Substitutions in a minibinder against Marinospirillum MlaB

The target is MlaB from Marinospirillum, the STAS domain component of the Mla transporter that maintains outer membrane lipid asymmetry. Its site is mostly helical, with a leucine-rich patch bordered by charged side chains.

Target sequence: MKARLSSLALATWKLSGEVDRDQAAALVAALEIRTGENPCVDLLEASGGAALLLVLLSWYRECENRGVKLTLTNPSEQLMKVAELSDLHQLLPFTRQTAAG

Starting binder, 92 residues: SDEYRELLDRLKEYVRKNLLPKFFEALDRGEEEADAFLIEMMESVDNYLRERGVSAEQRREIKKILRRIQIEYMMEYLASGAAKRRRRRRRN

Predicted structure:
Amino acid sequence: MKARLSSLALATWKLSGEVDRDQAAALVAALEIRTGENPCVDLLEASGGAALLLVLLSWYRECENRGVKLTLTNPSEQLMKVAELSDLHQLLPFTRQTAAG
Amino acid sequence: SDEYRELLDRLKEYVRKNLLPKFFEALDRGEEEADAFLIEMMESVDNYLRERGVSAEQRREIKKILRRIQIEYMMEYLASGAAKRRRRRRRN
């Protein structure tokens, strides 16, 4: 399934589907980052490794440039493994939202 | 200081001209190949520095700097590719 970025609420987003190179630039542009709003992107239904990491890094940099805090929730095992092995995980604000119940 | 700066400049050139194009070529071939290359990219930088006698502590510091620069180069490359893809679509 093609990746899609959806706005769920104010500053709350969901990325779903498979991220590849063809979609990366469009996804980078799709996140609307506004001053004073700290974006949160749910990755529960997103799949991808390096291409997805690239999108996330781009979003993080833009948030940093605008002085807002990016939060990334529910990253997949594959994404975390690629990020850790490529030594990029420390640059990304991954938060594991463990289901409380 | 001058040695450090020259090393960083050579590393930036190495990443920009040798590693990133190959990463993006791997992306075109498939997710698994791109993942492997992304992982190997930082190992390649580490080996480059190790071969030149750079200490483990200095390699960690240099890699932090390069990660941020790597992100900049990756974004430049993506923006260039997106513009080319949009131009092709309009012509077709």

Every structure here, and every gain or loss in binding, is computed rather than measured.

The binder's first helix faces target Arg21, Ala50 and Leu54, its second lies against Val82, Leu85 and Leu88, and its third passes Asp87, Leu57 and Arg61. Each variant is compared with the parent sequence, meaning the best design so far.

With F24E+L27M+I39Y, the binder is expected to bind less tightly. In the parent, binder Phe24 rests on target Arg21 and Leu54, Leu27 on Arg21 and Ala51, and Ile39 on Leu85. The variant has no reliable docked structure. Putting a charge beside Leu54 may be costly, but the three substitutions cannot be separated.

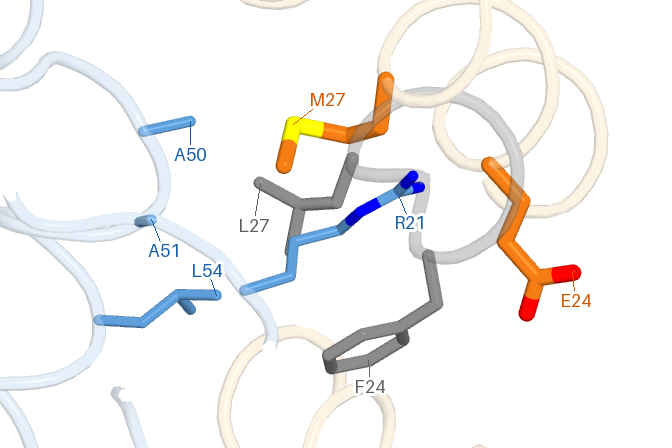
L27M and F24E near target Arg21, Ala50, Ala51 and Leu54, with old side chains gray, new ones orange and target residues blue. Here and below, any dashes link polar atoms that lie close in one sampled model; the text follows the consensus of the predictions, so the two can differ.

Where A34M+M75T is made, predicted affinity slips. Binder Ala34 only grazes target Ala50, while Met75 lies across Ser58 and Arg61. No convincing complex emerges. Threonine is shorter than methionine and less suited to a helix, so it may fail to reach that surface.

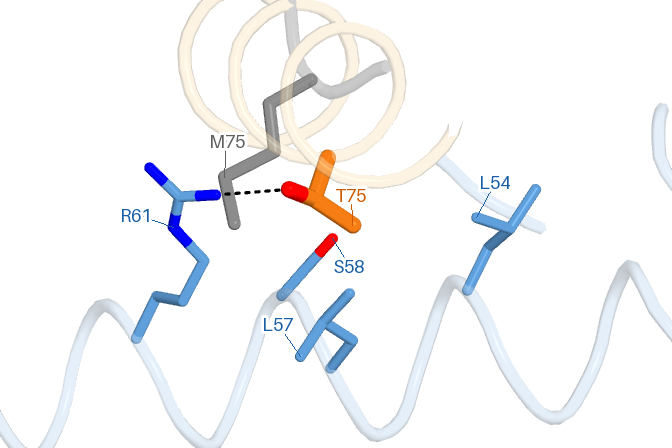
M75T beside target Leu54, Leu57, Ser58 and Arg61.

If the binder is given D35W+I71V+M74D, it is predicted to bind worse. Binder Asp35 sits against target Gly49 and Val82 and hydrogen bonds to Gln78 and the Ala50 backbone, while Ile71 covers Leu57 and Met74 covers Leu54. The variant's placement is uncertain. Tryptophan cannot accept those hydrogen bonds, and aspartate is a poor partner for leucine, so either could be responsible.

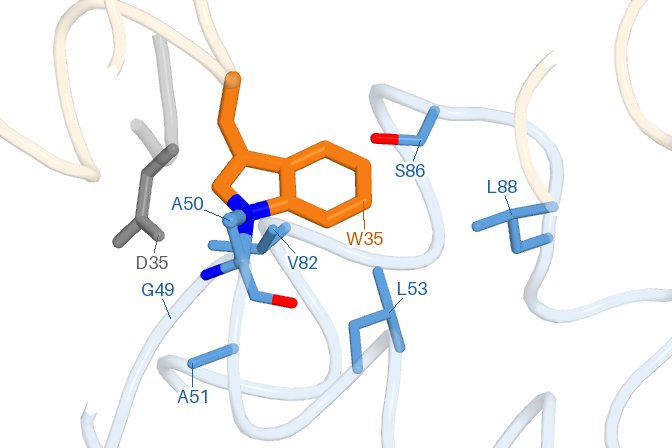
D35W among target Gly49, Ala50, Val82 and Leu88.

The G81I+R85N variant's predicted affinity is higher than the parent's. Binder Gly81 has no lasting contact, whereas Ile81 settles onto target Arg21 and Ala25. Binder Arg85 pairs with target Asp22 but also sits near the positive Arg21, and Asn85 gives up both the attraction and the repulsion. Binder Tyr77 gains contact with Arg21 as Phe24 leaves Leu54. Added nonpolar contact and reduced repulsion may both help. This becomes the parent sequence.

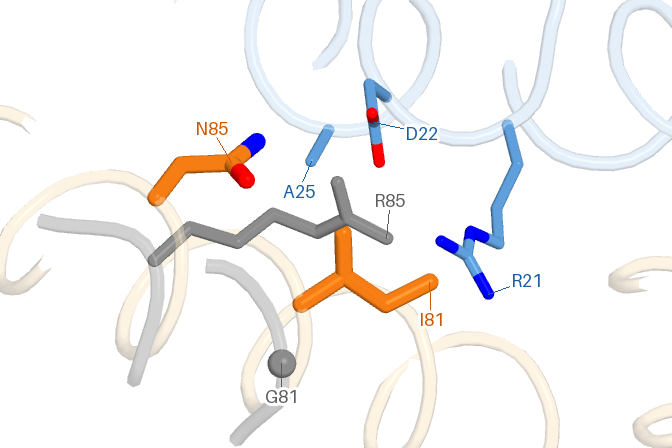
G81I and R85N with target Arg21, Asp22 and Ala25.

For F23N+E72D, the prediction is much weaker binding, with no dependable binding position. Binder Phe23 covers target Ala50 and Leu54, while Glu72 only brushes Arg61. Replacing that ring with a small polar amide plausibly leaves the patch uncovered, though E72D may contribute.

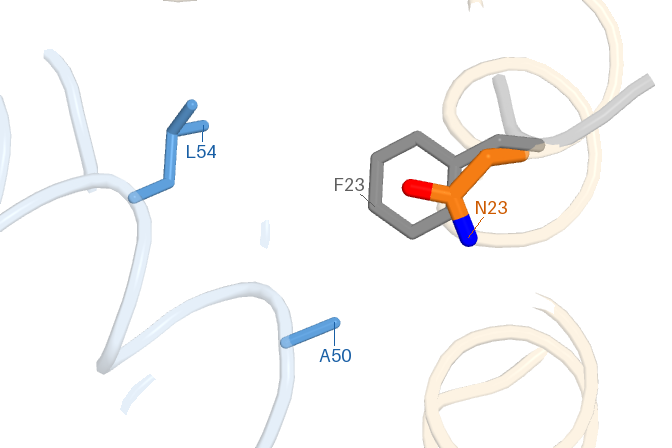
F23N next to target Ala50 and Leu54.

With A34Y+D35G+M74Q, the binder is expected to bind far less tightly, and its docking is unresolved. Glycine removes the binder Asp35 side chain that bonds to the target's Ala50 backbone, and glutamine makes Met74's contact with target Leu54 more polar. Tyrosine also adds bulk where binder Ala34 just reaches Ala50. Any of these could matter.

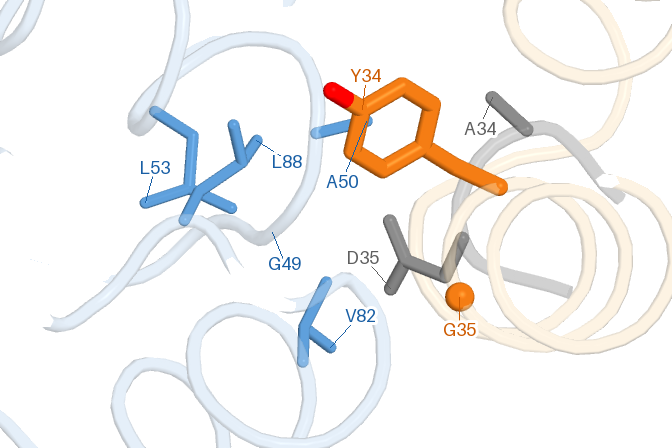
D35G and A34Y laid onto the parent's pose, near target Gly49, Ala50 and Val82.

Where E31P+A82Q is made, modelled affinity falls sharply. Binder Glu31, in a loop, hydrogen bonds to the backbone of target Gly49, and Ala82 skims Ala25. The variant cannot be placed with confidence. Proline may force an unsuitable loop shape, or glutamine may crowd Ala25.

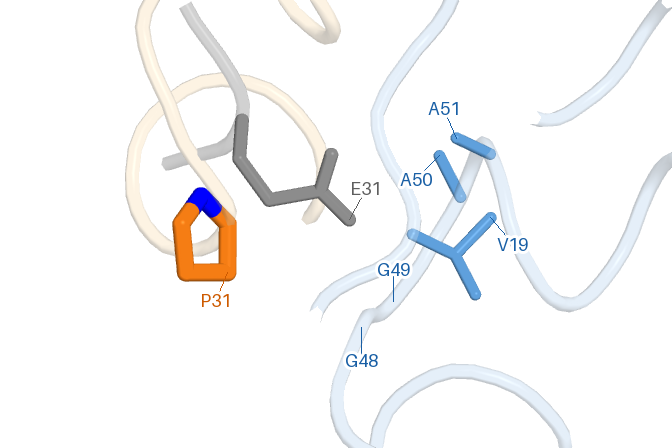
E31P laid onto the parent's pose, beside target Gly48, Gly49 and Ala50.

If the binder is given D9E+E31S, it is predicted to bind better. Binder position 9 stays off the target, and Ser31 loses the hydrogen bond to target Gly49. The contacts do not explain the gain, but they suggest that bond is dispensable. Both substitutions are carried forward.

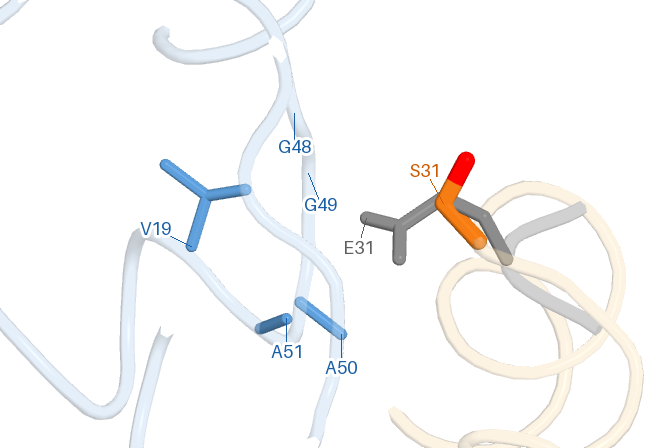
E31S near target Gly48, Gly49 and Ala50.

The E72D+M74L+A82G variant's computed affinity is far below the parent's. Binder Asp72 forms a salt bridge with target Arg61, Leu74 still meets Leu54, and Gly82 remains marginal to Ala25. However, binder Met75 loses target Leu54 and Tyr77 loses Arg21, while Ile71 gains Arg61. The third helix may be seated less well, and glycine could also destabilize it.

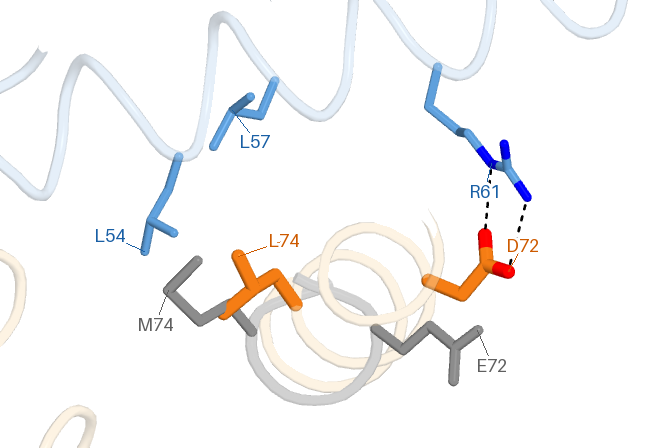
M74L and E72D facing target Leu54, Leu57 and Arg61.

For R67F+Y77F+L78Q, the predicted call is worse. Binder Arg67 makes a salt bridge and a backbone hydrogen bond with target Asp87 and leans on Leu88 and Leu91. Phe67 instead lies among Leu53, Leu54, Leu57 and Leu88, and the whole binder shifts. Binder Phe77 keeps target Arg21, while Gln78 trades Leu78's contacts with Ala24 and Leu54 for Ala25. The new hydrophobic contacts apparently do not make up for what is lost. The parent stays.

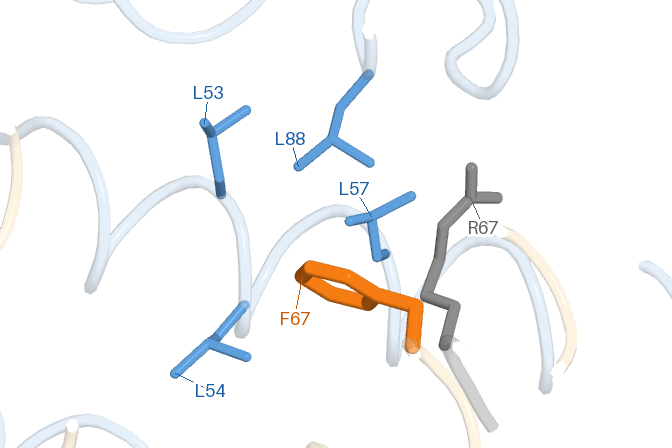
R67F with target Leu53, Leu54, Leu57 and Leu88, the old binder laid onto the new pose.

With L27M+I71V+K84E, the binder is expected to bind more tightly. Binder Met27 keeps target Arg21 and Ala51, Val71 moves from Leu57 and Leu88 to Arg61, and Tyr77 shifts its packing from Arg21 to Leu54. Binder Glu84 only just reaches Arg21, but replacing a positive charge with a negative one may suit that neighborhood. L27M and I71V each appeared in a losing variant, so a loss need not condemn every substitution in it. All three enter the parent sequence.

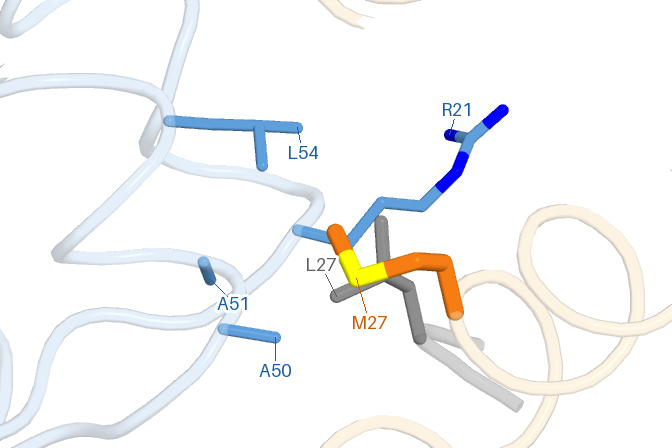
L27M against target Arg21, Ala50, Ala51 and Leu54.

Where M27F+D28E is made, predicted affinity drops steeply. Binder Phe27 extends its reach to target Ala50 and Leu54, and Glu28 retains the salt bridge to Arg21. Yet binder Phe23 and Tyr77 both lose Leu54, and Tyr77 loses a hydrogen bond to Arg21. The larger ring seems to displace useful neighbors.

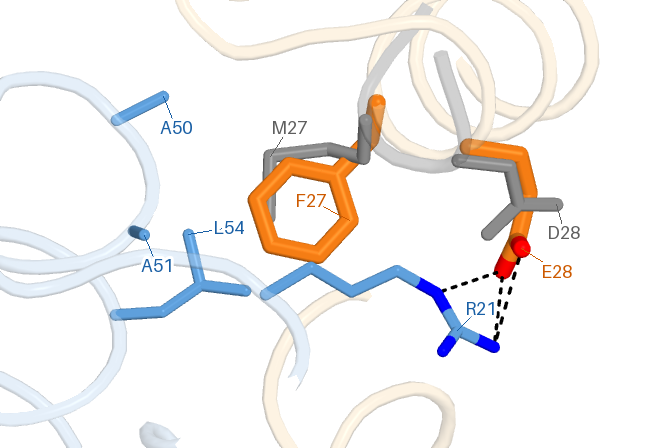
M27F and D28E with target Arg21, Ala50, Ala51 and Leu54.

If the binder is given I69F+M74L, it is expected to bind much worse. Binder position 69 stays clear of the target, and Leu74 touches target Leu54 as Met74 does. The contacts offer no explanation, although M74L has now featured in two large losses.

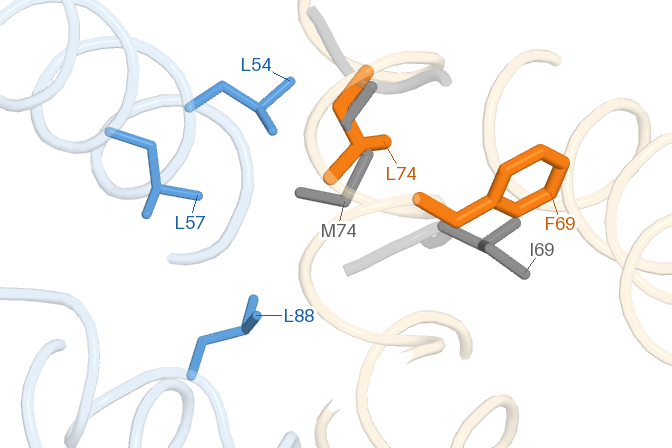
M74L and I69F, with target Leu54, Leu57 and Leu88.

The D28R+K63R+E72D variant's modelled affinity is lower than the parent's. Binder Asp28 forms a salt bridge with target Arg21, whereas Arg28 presses a like charge against it. Binder Arg63 loses Lys63's faint contact with target Asp87, and Asp72 gains a bridge to Arg61. The charge reversal is the most plausible cost.

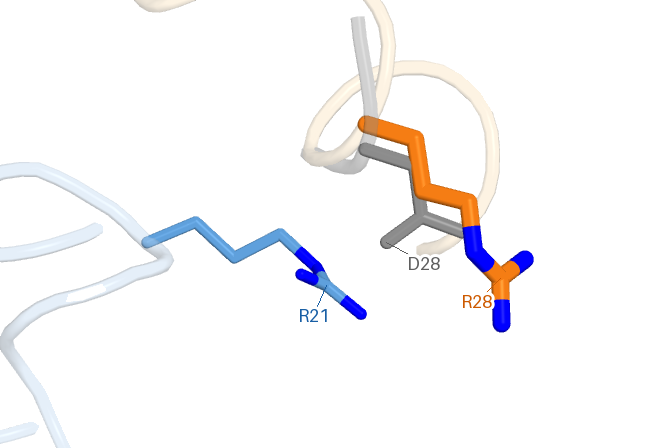
D28R beside target Arg21.

For D28R+M74L, the prediction is weaker binding. Binder Arg28 again turns attraction to target Arg21 into repulsion. Leu74 stays on target Leu54, but binder Phe23 and Tyr77 come off it. New contacts from binder Asp35 to Gln78 and Met42 to Asp87 apparently do not compensate, and the parent is kept.

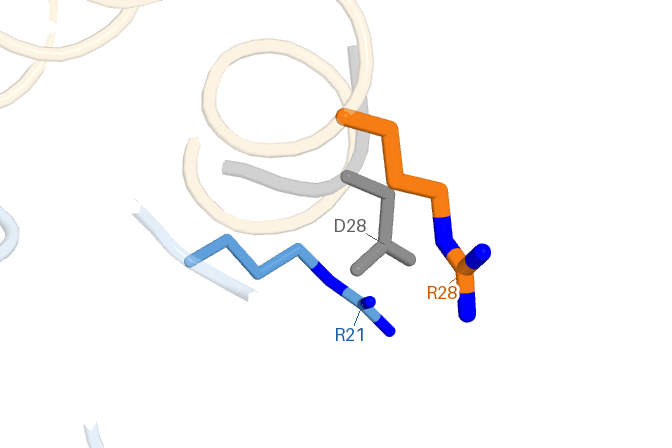
D28R facing target Arg21.

With R16K+R88T, the binder is expected to bind more tightly. Neither binder position makes a lasting contact before or after. Elsewhere, binder Met74 gains target Leu88 and Leu78 loses Ala24. Any benefit is presumably indirect, and the contacts do not reveal its source. This becomes the parent sequence.

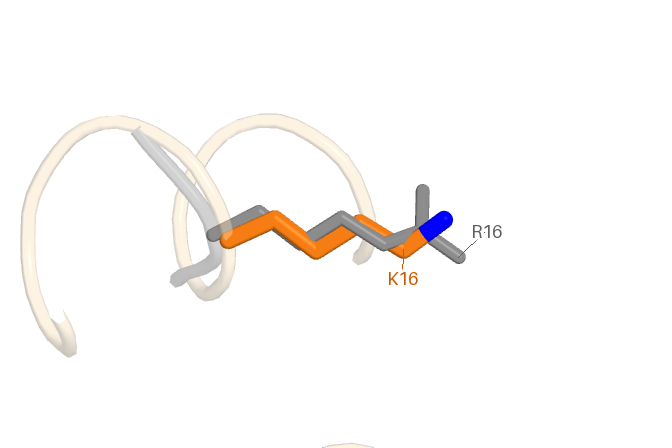
R16K, with no target residue close enough to be drawn.

Where E72D+M74L is made, computed affinity falls a long way. Glutamate and aspartate at binder position 72 both pair with target Arg61. Met74 spans target Leu54 and Leu88, while Leu74 reaches only Leu54. Binder Arg67 also loses Leu88 and Tyr77 loses Leu54, though Val71 gains Leu57. Methionine's longer, flexible chain may fit better here, but neither substitution is tested alone.

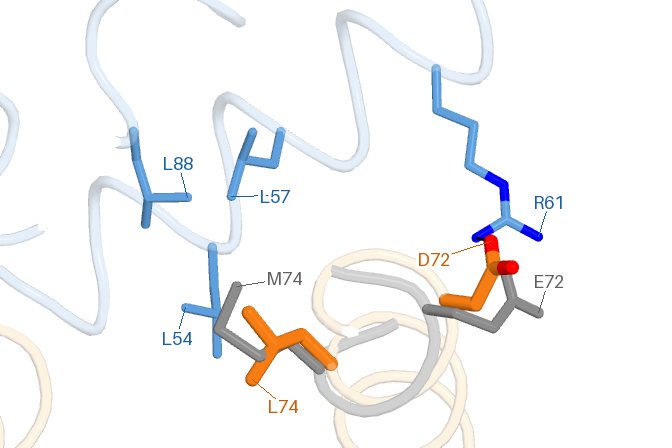
M74L and E72D among target Leu54, Leu57, Arg61 and Leu88.

If the binder is given F23Y+I39V+Q70R, it is predicted to bind far worse, and no trustworthy complex is found. Binder Phe23 sits on target Ala50 and Leu54, Ile39 on Val82 and Leu85, and Gln70 at the edge of Leu88. An added hydroxyl, a shorter side chain and a new charge could each disturb these nonpolar surfaces.

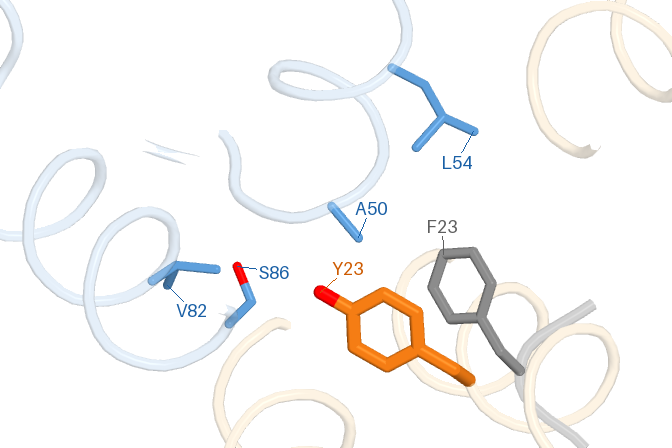
F23Y laid onto the parent's pose, near target Ala50, Leu54, Val82 and Ser86.

The best design overall is D9E+R16K+L27M+E31S+I71V+G81I+K84E+R85N+R88T. It is predicted to bind far better than the starting binder, with a confidently modelled interface.

Final sequence: SDEYRELLERLKEYVKKNLLPKFFEAMDRGSEEADAFLIEMMESVDNYLRERGVSAEQRREIKKILRRIQVEYMMEYLASIAAENRRTRRRN

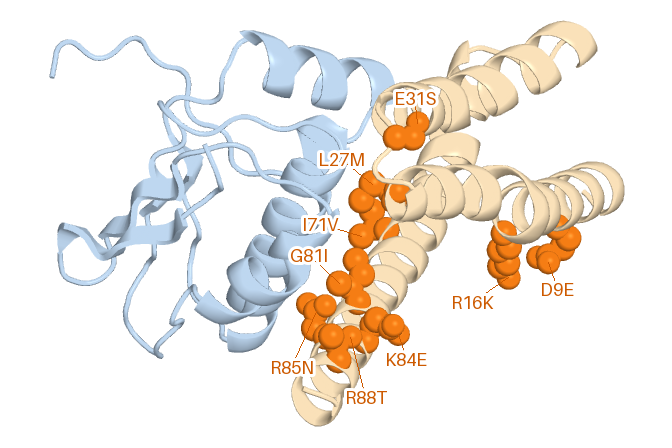
The final complex, target pale blue and binder pale orange, with side chains that differ from the start as orange spheres.

The predictions favor a nonpolar cover over target Leu54, supplied by binder Phe23, Met74, Tyr77 and Leu78. Binder Leu38 and Ile39 extend it over target Val82, Leu85 and Leu88, and Met75 and Val71 carry it toward Arg61. Around target Arg21, they favor an acidic binder Asp28, the hydrogen bond from Tyr77, and nonpolar contact from Met27 and Ile81. The other polar anchors are binder Asp35 at the target's Ala50 backbone, Arg67 at Asp87 and Glu72 at Arg61.

The predictions disfavor positive charge near target Arg21 and, on the binder, polar replacements at 23 or 74, an aromatic ring at 27 or 67, and proline at 31. Even the conservative M74L and E72D appear only in losing variants. Since every variant combines substitutions, these preferences are inferences, but they favor preserving the fit around target Leu54 over simply adding contacts.